Reading a Nanobody Interface on a Bacteriocin Immunity Protein

The target is a bacteriocin immunity protein from an uncultured Clostridium species; proteins of this family protect bacteria from bacteriocins, the toxins that bacteria release against their competitors. The binder is a nanobody, a single antibody domain that reaches its target mainly through three loops, CDR1, CDR2 and CDR3.

Target sequence: MNKKEQCTMAKDIIHSLYNCFAETKNNDLDNAQKVLLKAYKKLDSSNISGLSLYIERIVKYLYWTTFNNKIHLTLQQEDLIRQLSDIGKRTGLNGAYSGFRNESQF

Starting nanobody sequence: QVQLQESGGGLVQPGGSLRLSCAASGSIFDIYSMGWYRQVPGKERELVATIYISGNTIFADSARGRFTISRGNAKNTVYLQMNNLKPEDTAVYYCWSEDAIFNSKRTWGQGTQVTVSS

Predicted structure:
Amino acid sequence: MNKKEQCTMAKDIIHSLYNCFAETKNNDLDNAQKVLLKAYKKLDSSNISGLSLYIERIVKYLYWTTFNNKIHLTLQQEDLIRQLSDIGKRTGLNGAYSGFRNESQF
Amino acid sequence: QVQLQESGGGLVQPGGSLRLSCAASGSIFDIYSMGWYRQVPGKERELVATIYISGNTIFADSARGRFTISRGNAKNTVYLQMNNLKPEDTAVYYCWSEDAIFNSKRTWGQGTQVTVSS
């Protein structure tokens, strides 16, 4: 998955997270929704250096703010945040799976 | 408004397969994503799979590798192919959709029962 595809996938997940938090109708999530909306708009510009670091900051903030406000994440919210975290890891340090492991001629 | 109708549920033996369908009707022109949740009585709903208008898909860990999600040619029907089914997959499966933009609420189907037992 190239960087553009990873960015698009992050935008899709963030859209789902925003709506998922909005449905909860909890004012303690207002700042999380604002961060998610800002992140979506920034990713839409398609000119982000450090995509992995930016996504990591979003994920850390989401966990921090929900913990700080004693909000129990639903399974849906938790799964979406974890999926977003996985995208961050793939854009940062993950090498492409590029070879045939059955190519044991090394 | 969007209306969702699931079909394809039923009883299947462990190791079997089922294909769920979700047909959207009504104001379908702004659907951003569709997907599947499942719920075992007494437990929280669990994400199964989502497909976005971009073509991107996401899966819960429990579904990854066994399930696939796809969209029909008209893009108003979504399919969940479930292979190598296990008793733990027994649940009511709900289709859902989101339209574009950040204030939309999800539309939910009525659910279809999947039972995996010998």

Both chains are numbered sequentially from the first residue shown, so the nanobody numbers do not follow an antibody scheme. Every structure and every verdict on binding here comes from computation, not from an experiment.

The site on the target is mostly helical. One stretch offers the acidic D12, the polar H15, S16 and N19, and the greasy M9 and I13. Nearby, Y18, L37 and Y40 form a largely nonpolar patch, and L75, Q76, R82 and Q83 line another edge. In the starting model, the nanobody's CDR1 residue Y32 and CDR2 residues Y52, S54 and N56 gather around D12. Its I58 rests on I13 and Q83, while CDR3 sets F102 against H15, Y18, L37 and Y40. The framework adds Y37 and E44 near L75 and Q76, and D61 in a salt bridge with R82.

Each round below changes the running best and asks what follows. A change is carried forward only if the prediction improves.

Round 1. The starting design is the first running best. What happens when it takes Y52N and F59Y in CDR2 together with S104I in CDR3?

Result: The predicted effect is negative, and the running best stays as it is. Before the change, Y52 lies against the target's D12 and hydrogen-bonds to S16, F59 bonds to Q83 through its backbone, and S104 only grazes N19. The triple mutant has no dependable modelled placement, so its new contacts cannot be read. A likely contributor is N52, which is polar but lacks the broad aromatic ring that covers D12. The three mutations arrive together, so the blame cannot be divided.

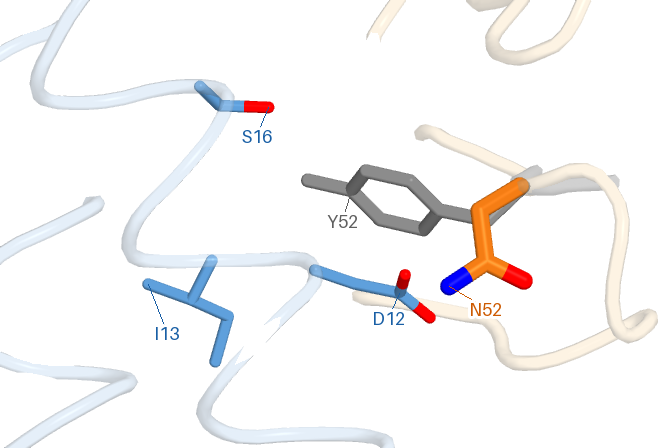
Close-up of Y52N laid onto the earlier design's pose, with the old side chain gray, the new one orange, and target residues D12, I13 and S16 blue. Only one of the repeated predictions is pictured each time, with dashes for its possible hydrogen bonds; the text follows the consensus of the predictions, so the two can differ.

Round 2. Can CDR3 of the same running best accept E98P and R106L?

Result: The modelled interface deteriorates, and neither mutation is kept. E98 starts out resting against the target's N19, while R106 has only marginal contact with S16, E23 and Q76. With both residues replaced, the model gives no trustworthy position for the binder. Proline is rigid and carries no charge or polar side-chain group, so P98 is probably a poor stand-in for glutamate beside polar N19. L106 may matter as well; this pair cannot tell us.

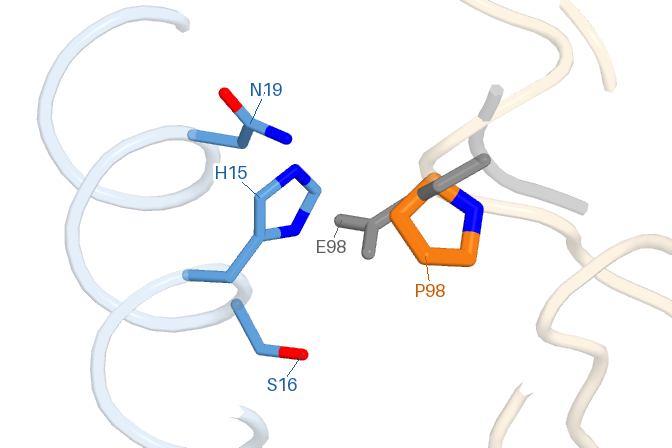
Close-up of E98P laid onto the earlier design's pose, with target residues H15, S16 and N19.

Round 3. What if two other CDR3 positions change instead, through A100K and S104G?

Result: This brings a predicted gain, so both mutations enter the running best. A100 and S104 originally make only slight contact with the target's H15 and N19. Now K100 hydrogen-bonds to H15 and G104 to N19, each through its own backbone, and Y32 in CDR1 also settles against D12. The lysine's charge plays no part in the listed bond. Glycine's small size and flexibility may help the loop come close enough for backbone bonding, though the two mutations are not separated.

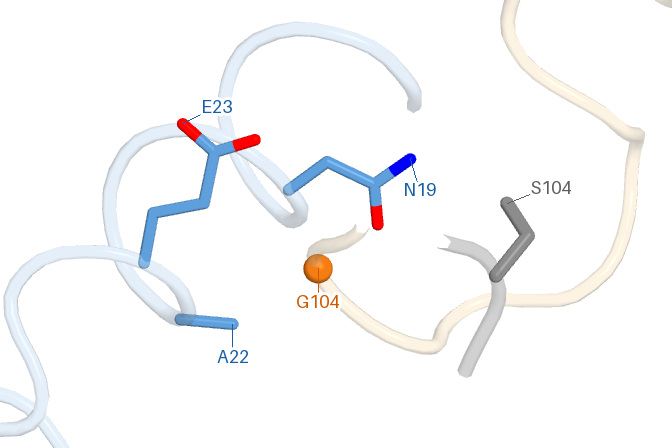
Close-up of S104G, the old binder laid onto the new pose, with target residues N19, A22 and E23.

Round 4. The running best now carries K100 and G104. How does it respond to N56K and I58P in CDR2 plus R106H in CDR3?

Result: A large predicted loss follows, and the running best is unchanged. N56 had rested on the target's M9 and hydrogen-bonded to D12; I58 had covered M9, I13 and Q83; R106 had touched C20, E23 and Q76 only lightly. None of the replacements can be placed reliably. Opposite charges might have favored K56 near D12, but that is not enough to rescue the trio. P58 offers a smaller, stiffer side chain than isoleucine, which plausibly weakens the greasy contact.

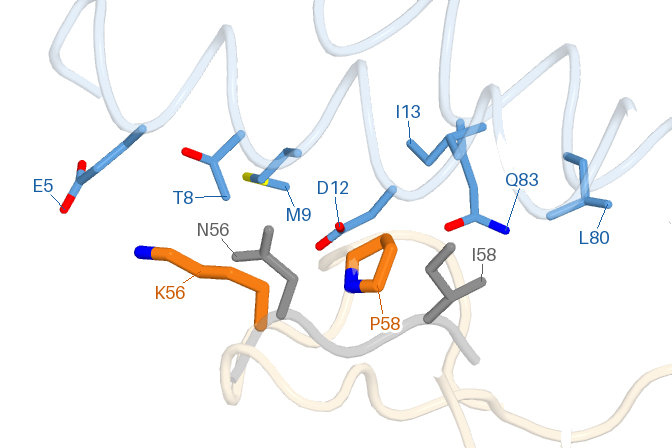
Close-up of I58P and N56K, with target residues E5, T8, M9, D12, I13, L80 and Q83.

Round 5. Lysine is positive and the target's D12 is negative. Does that make Y52K, paired with R106F, a good trade?

Result: The predicted effect is strongly negative, and the pair is dropped. Y52 had combined a flat contact against D12 with a hydrogen bond to S16, whereas R106 had little hold on C20, E23 or Q76. The double mutant yields no pose firm enough to show what K52 or F106 does. The inference is that a favorable charge does not replace the tyrosine's aromatic surface, although F106 could share responsibility.

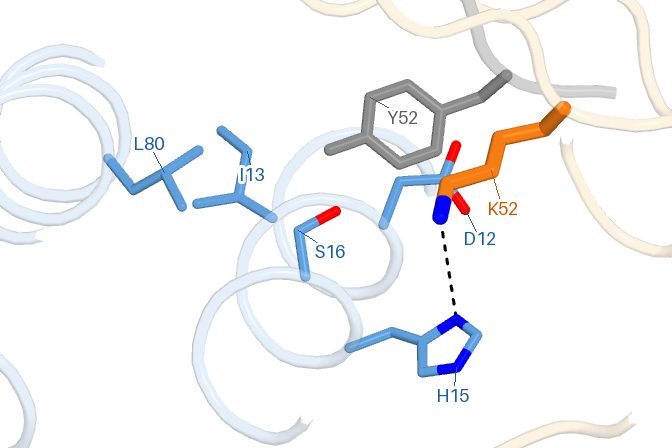
Close-up of Y52K, with target residues D12, I13, H15, S16 and L80.

Round 6. What becomes of the running best with S54P in CDR2 and G104D in CDR3?

Result: The modelled interface deteriorates badly, so S54 and G104 remain. S54 had hydrogen-bonded to the target's D12, and G104 had bonded to N19 through its backbone. The mutant's placement is too uncertain to reveal any substitute contacts. Proline has no hydroxyl with which to replace serine's bond to D12, a plausible part of the loss. D104 also adds bulk and negative charge where glycine had neither, and the two effects cannot be told apart.

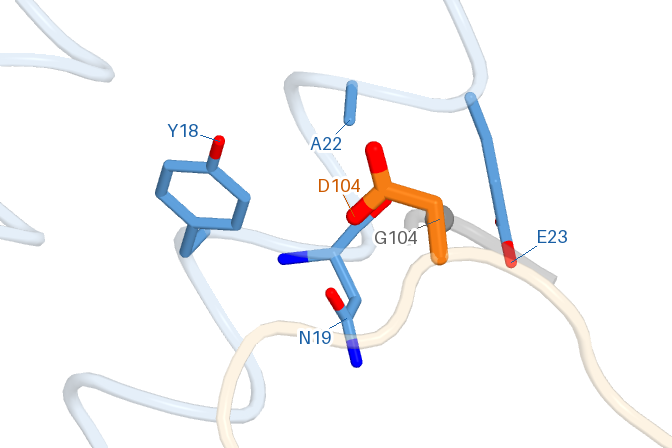
Close-up of G104D laid onto the earlier design's pose, with target residues Y18, N19, A22 and E23.

Round 7. Can the nanobody absorb one change in each loop: Y32W in CDR1, N56V in CDR2 and F102Q in CDR3?

Result: The prediction is a large loss, and all three are rejected. Y32 had hydrogen-bonded to the target's D12 while resting on D12 and H15. N56 had reached M9 and D12, and F102 had filled the patch formed by H15, Y18, L37 and Y40. No reliable arrangement emerges for the replacements. Q102 is polar and not aromatic, so it probably suits that patch poorly, but W32 and V56 remain possible causes too.

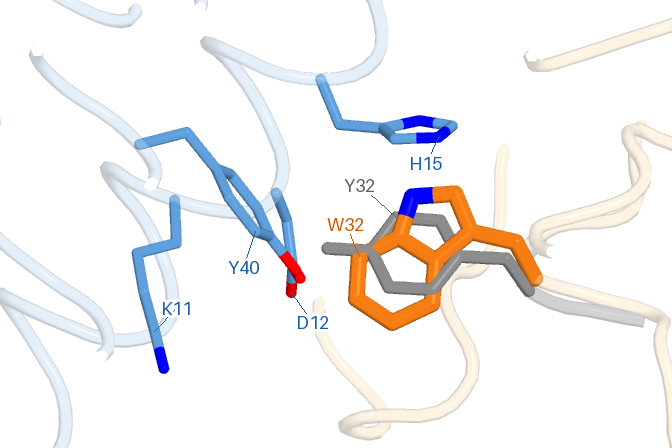
Close-up of Y32W laid onto the earlier design's pose, with target residues K11, D12, H15 and Y40.

Round 8. Suppose Y52D in CDR2 is joined by D99F in CDR3. What should we expect?

Result: A strongly negative effect is predicted, leaving the running best alone. Y52 had lain against the target's D12 and bonded to S16; D99 had used its backbone to bond to H15. The altered nanobody finds no well-defined position in the model. D52 would bring a second negative charge near D12, so repulsion is a reasonable suspicion. F99 is bulkier than aspartate and may disturb the loop, but its share is unknown.

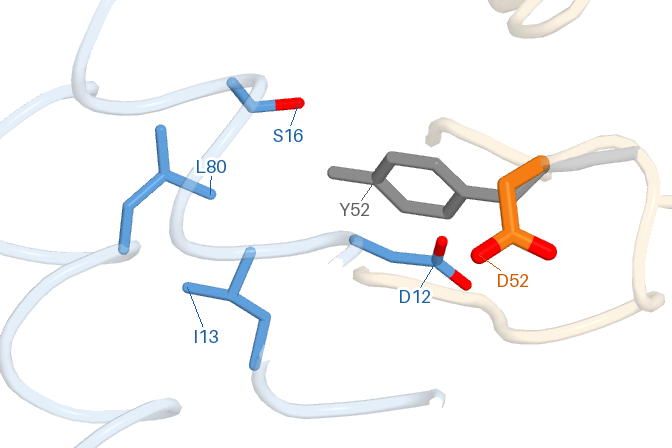
Close-up of Y52D laid onto the earlier design's pose, with target residues D12, I13, S16 and L80.

Round 9. Tyrosine keeps a hydroxyl group, as serine does. Will S54Y work alongside F59Y?

Result: It does not in this prediction: the loss is large, and neither mutation is kept. Serine at 54 had hydrogen-bonded to the target's D12, and F59 had bonded to Q83 through its backbone. The contacts of Y54 and Y59 stay unresolved because the modelled placement is unreliable. The much larger tyrosine may not fit where compact serine sat, even with a hydroxyl to offer. That remains an inference, since F59Y changes at the same time.

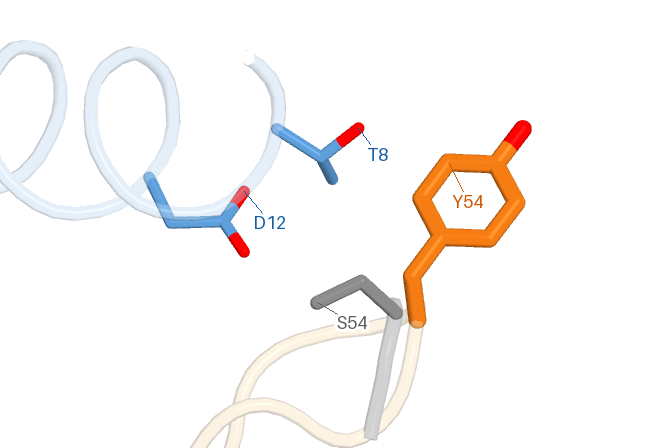
Close-up of S54Y laid onto the earlier design's pose, with target residues T8 and D12.

Round 10. Back in CDR3, how does the running best fare with N103G and R106S?

Result: The modelled interface improves greatly, and both mutations are carried forward. N103 had merely brushed the target's N19, and R106 had made slight contact with C20, E23 and Q76. Now G103 bonds to N19 through its backbone, while S106 bonds to E23 through both backbone and side chain. E98 gains hydrogen bonds to H15, N19 and the backbone of S16. In exchange, the backbone bonds from D99 to H15 and from G104 to N19 disappear. Serine's short polar side chain plausibly suits E23 at close range, but the pair shares the credit.

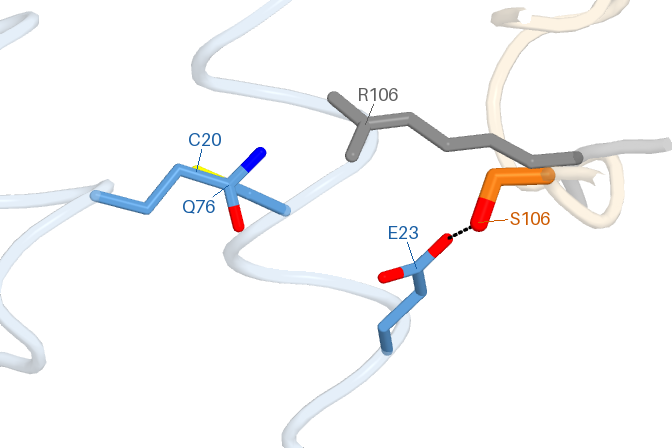
Close-up of R106S, with target residues C20, E23 and Q76.

Round 11. With G103 and S106 now in place, can the running best take S54A, F59Y and G104R?

Result: A large predicted loss rules out the trio. S54 had been hydrogen-bonded to the target's D12, F59 had held Q83 through its backbone, and G104 by this stage had only light contact with N19 and E23. The mutant cannot be positioned with any assurance. Alanine is close to serine in size but lacks the hydroxyl, so losing the D12 bond is a plausible contributor. R104 and Y59 prevent a firmer conclusion.

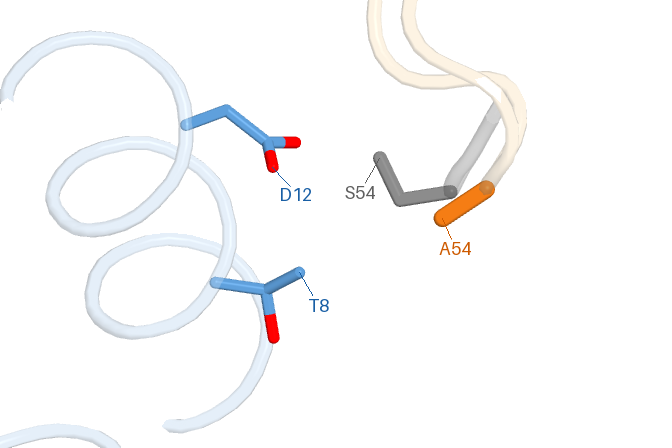
Close-up of S54A laid onto the earlier design's pose, with target residues T8 and D12.

Round 12. What do T57I in CDR2 and D99P plus K105R in CDR3 do together?

Result: There is a predicted gain, and all three join the running best. The contacts do not explain it well. Position 57 touches the target's M9 only lightly before and after, and residue 99 keeps its backbone bond to N19. K105 had no steady contact, while R105 comes near K25, a meeting of like charges that would not be expected to help. Proline's stiffness may steady the loop, but nothing here isolates that effect.

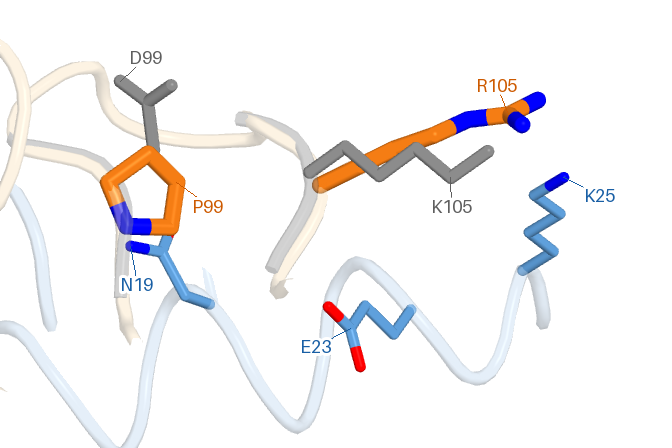
Close-up of D99P and K105R, with target residues N19, E23 and K25.

Round 13. The running best now includes I57, P99 and R105. Does exchanging one greasy side chain for another, in I58L and F102W, change much?

Result: The predicted effect is close to neutral, so the running best is retained. I58 had rested on the target's I13 and Q83; L58 covers M9 and I13 instead. W102 keeps all four of F102's neighbors, H15, Y18, L37 and Y40. The likely reason is that both replacements preserve the nonpolar character of their positions, and W102 preserves aromaticity too.

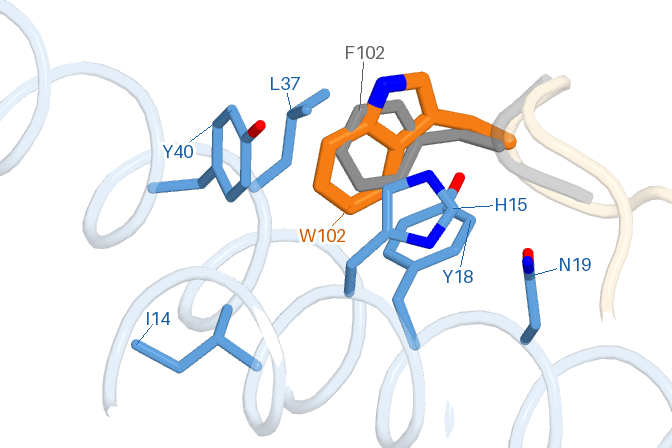
Close-up of F102W, with target residues I14, H15, Y18, N19, L37 and Y40.

Round 14. Is leucine's greasy bulk enough at position 52 if Y52L comes with G103R?

Result: The modelled interface deteriorates sharply, and both mutations are discarded. Y52 had covered the target's D12 and hydrogen-bonded to S16, while G103 had bonded to N19 through its backbone. The model leaves the new contacts undetermined. Leucine has neither an aromatic ring nor a hydroxyl, so it probably cannot do tyrosine's double job. R103 also puts a long charged chain where glycine had none, and either change could be costly.

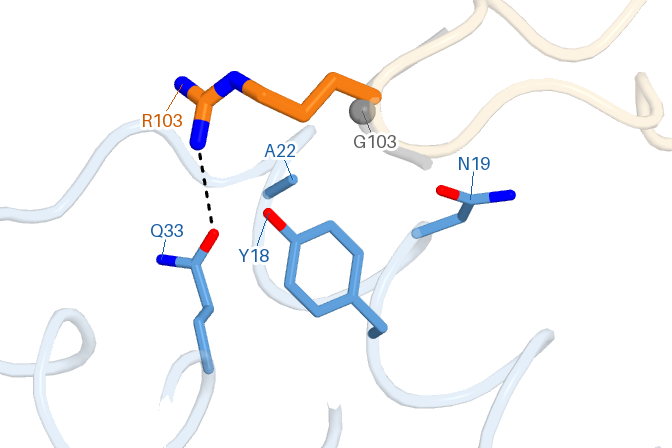
Close-up of G103R, with target residues Y18, N19, A22 and Q33.

Round 15. Can the running best accept a charge at position 58, through I58E, along with S106N?

Result: The prediction is a loss, and I58 and S106 stay. E58 rests on the target's M9 and Q83 but gives up the contact with I13 that isoleucine had. N106 only skims N19, E23 and Q76, losing both of serine's hydrogen bonds to E23, and F59's backbone bond to Q83 also vanishes. A charged glutamate probably suits the greasy I13 less well than isoleucine, but the losses at 106 could matter as much.

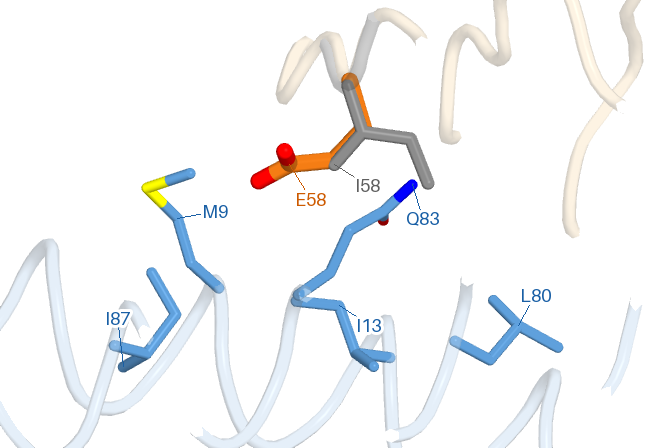
Close-up of I58E, with target residues M9, I13, L80, Q83 and I87.

Round 16. What follows from F59I in CDR2 with F102I and G103F in CDR3?

Result: The predicted effect is strongly negative, and the running best holds. I59 keeps the backbone bond to the target's Q83. I102 still reaches Y18, L37 and Y40 but loses H15. F103 rests on Y18, and the backbone bond that G103 made to N19 is gone; so is a hydrogen bond between the binder's Y32 and the target's Y40. The bulky ring at 103 may keep the backbone from N19, though the trio does not prove it.

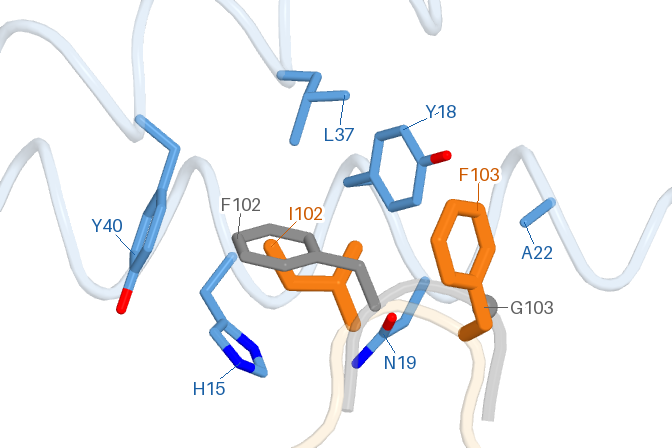
Close-up of F102I and G103F, with target residues H15, Y18, N19, A22, L37 and Y40.

Round 17. How do S33N in CDR1 and S54K in CDR2 affect the running best?

Result: A large predicted loss means neither is adopted. N33, like S33, has only faint contact with the target's S16. K54 loses serine's hydrogen bond to D12 and sits near K11, which is also positive. Farther away, E98 loses its bonds to H15 and the backbone of S16, and R105 no longer lies near K25. Repulsion between K54 and K11 is a plausible contributor, but S33N is not tested separately.

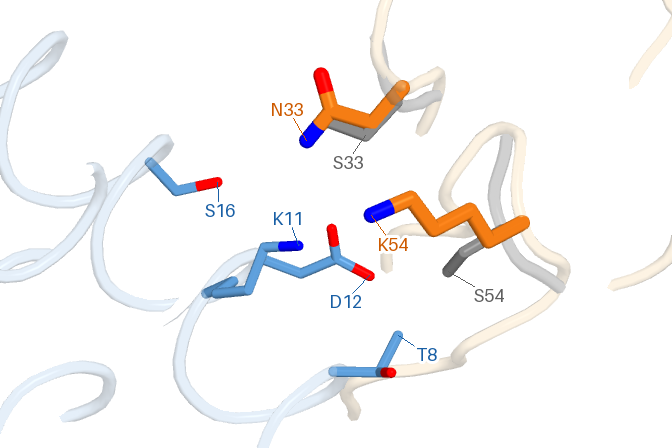
Close-up of S54K and S33N, with target residues T8, K11, D12 and S16.

Round 18. What if N56I and F102L make both positions greasy and non-aromatic?

Result: The modelled interface shows essentially no net change, so the running best is kept. I56 rests on the target's T8 and M9 but loses asparagine's hydrogen bond to D12. L102 keeps H15, Y18 and Y40 and gives up L37. The bond from Y32 to Y40 disappears, as does the closeness of R105 to K25. Added nonpolar contact near M9 may offset the lost polar bond, and leucine evidently remains tolerable at 102 in this combination.

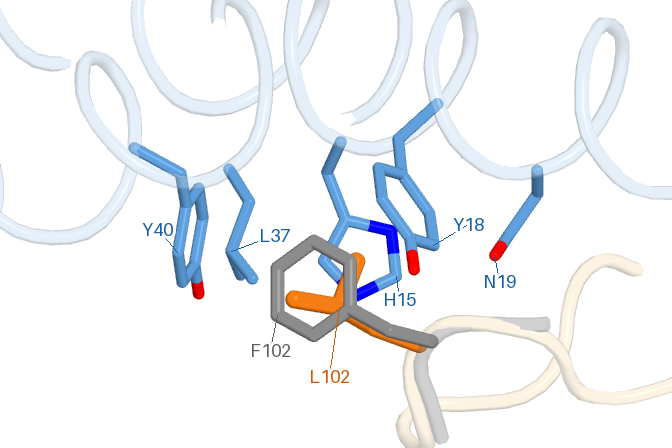
Close-up of F102L, with target residues H15, Y18, N19, L37 and Y40.

Round 19. Finally, can E98A and P99E replace the pair at the start of CDR3's contact region?

Result: The predicted effect is negative, and E98 and P99 remain. E98 had rested on the target's H15 and S16 while hydrogen-bonding to H15, S16 and N19, including the backbone of S16. A98 retains only a faint touch on N19. E99 bonds to H15 through its backbone, where P99 had bonded to N19, and R105 moves out of reach of K25. Alanine's small nonpolar side chain cannot make glutamate's hydrogen bonds, a likely part of the loss.

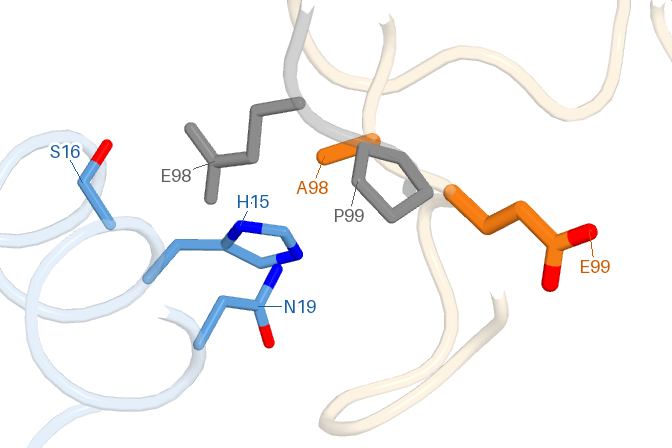
Close-up of E98A and P99E, with target residues H15, S16 and N19.

The overall best is the design from round 12. It differs from the start by T57I, D99P, A100K, N103G, S104G, K105R and R106S, and its predicted improvement over the start is large.

Final nanobody sequence: QVQLQESGGGLVQPGGSLRLSCAASGSIFDIYSMGWYRQVPGKERELVATIYISGNIIFADSARGRFTISRGNAKNTVYLQMNNLKPEDTAVYYCWSEPKIFGGRSTWGQGTQVTVSS

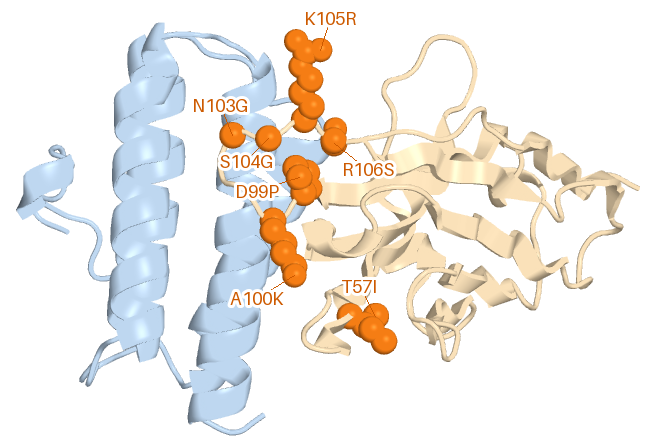
The whole final complex, with the target pale blue, the binder pale orange, and the side chains that differ from the start shown as orange spheres.

What this target wants from a binder

The predictions favor a polar and aromatic cluster around the target's D12. At binder position 52, tyrosine offers both a ring and a hydroxyl; asparagine, lysine, aspartate and leucine all appear in losing combinations. At 54, small serine with its hydroxyl is favored over proline, tyrosine, alanine and lysine. Position 56 is less strict: asparagine works, and isoleucine is tolerated in one pair. Y32 also serves D12, but its only replacement, tryptophan, was tested among other changes.

Two positions call for nonpolar side chains. At 58, isoleucine or leucine suits the area around M9 and I13, while proline and glutamate belong to losing sets. At 102, phenylalanine, tryptophan and leucine are all compatible with the patch of H15, Y18, L37 and Y40. Glutamine and isoleucine appear only in losing trios, so their own effects are uncertain.

In CDR3, the predictions favor glutamate at 98, where it can bond to H15, S16 and N19, and serine at 106, facing E23. Glycine is favored at 103 and 104, and bulky or charged replacements there are best avoided, though none was tested alone. K100 and P99 arrived in improving sets, but their contacts run through the backbone, so their side chains deserve only cautious credit. The benefit of I57 and R105 is unexplained, and R105 near K25 is not a charge pairing to copy on principle.

The framework contacts from Y37 and E44 persist in the final model but were never varied. Keeping them is prudent rather than proven. The broader lesson is to protect the contacts around D12 and the nonpolar patch while refining CDR3 so that its backbone and short polar side chains can meet the target.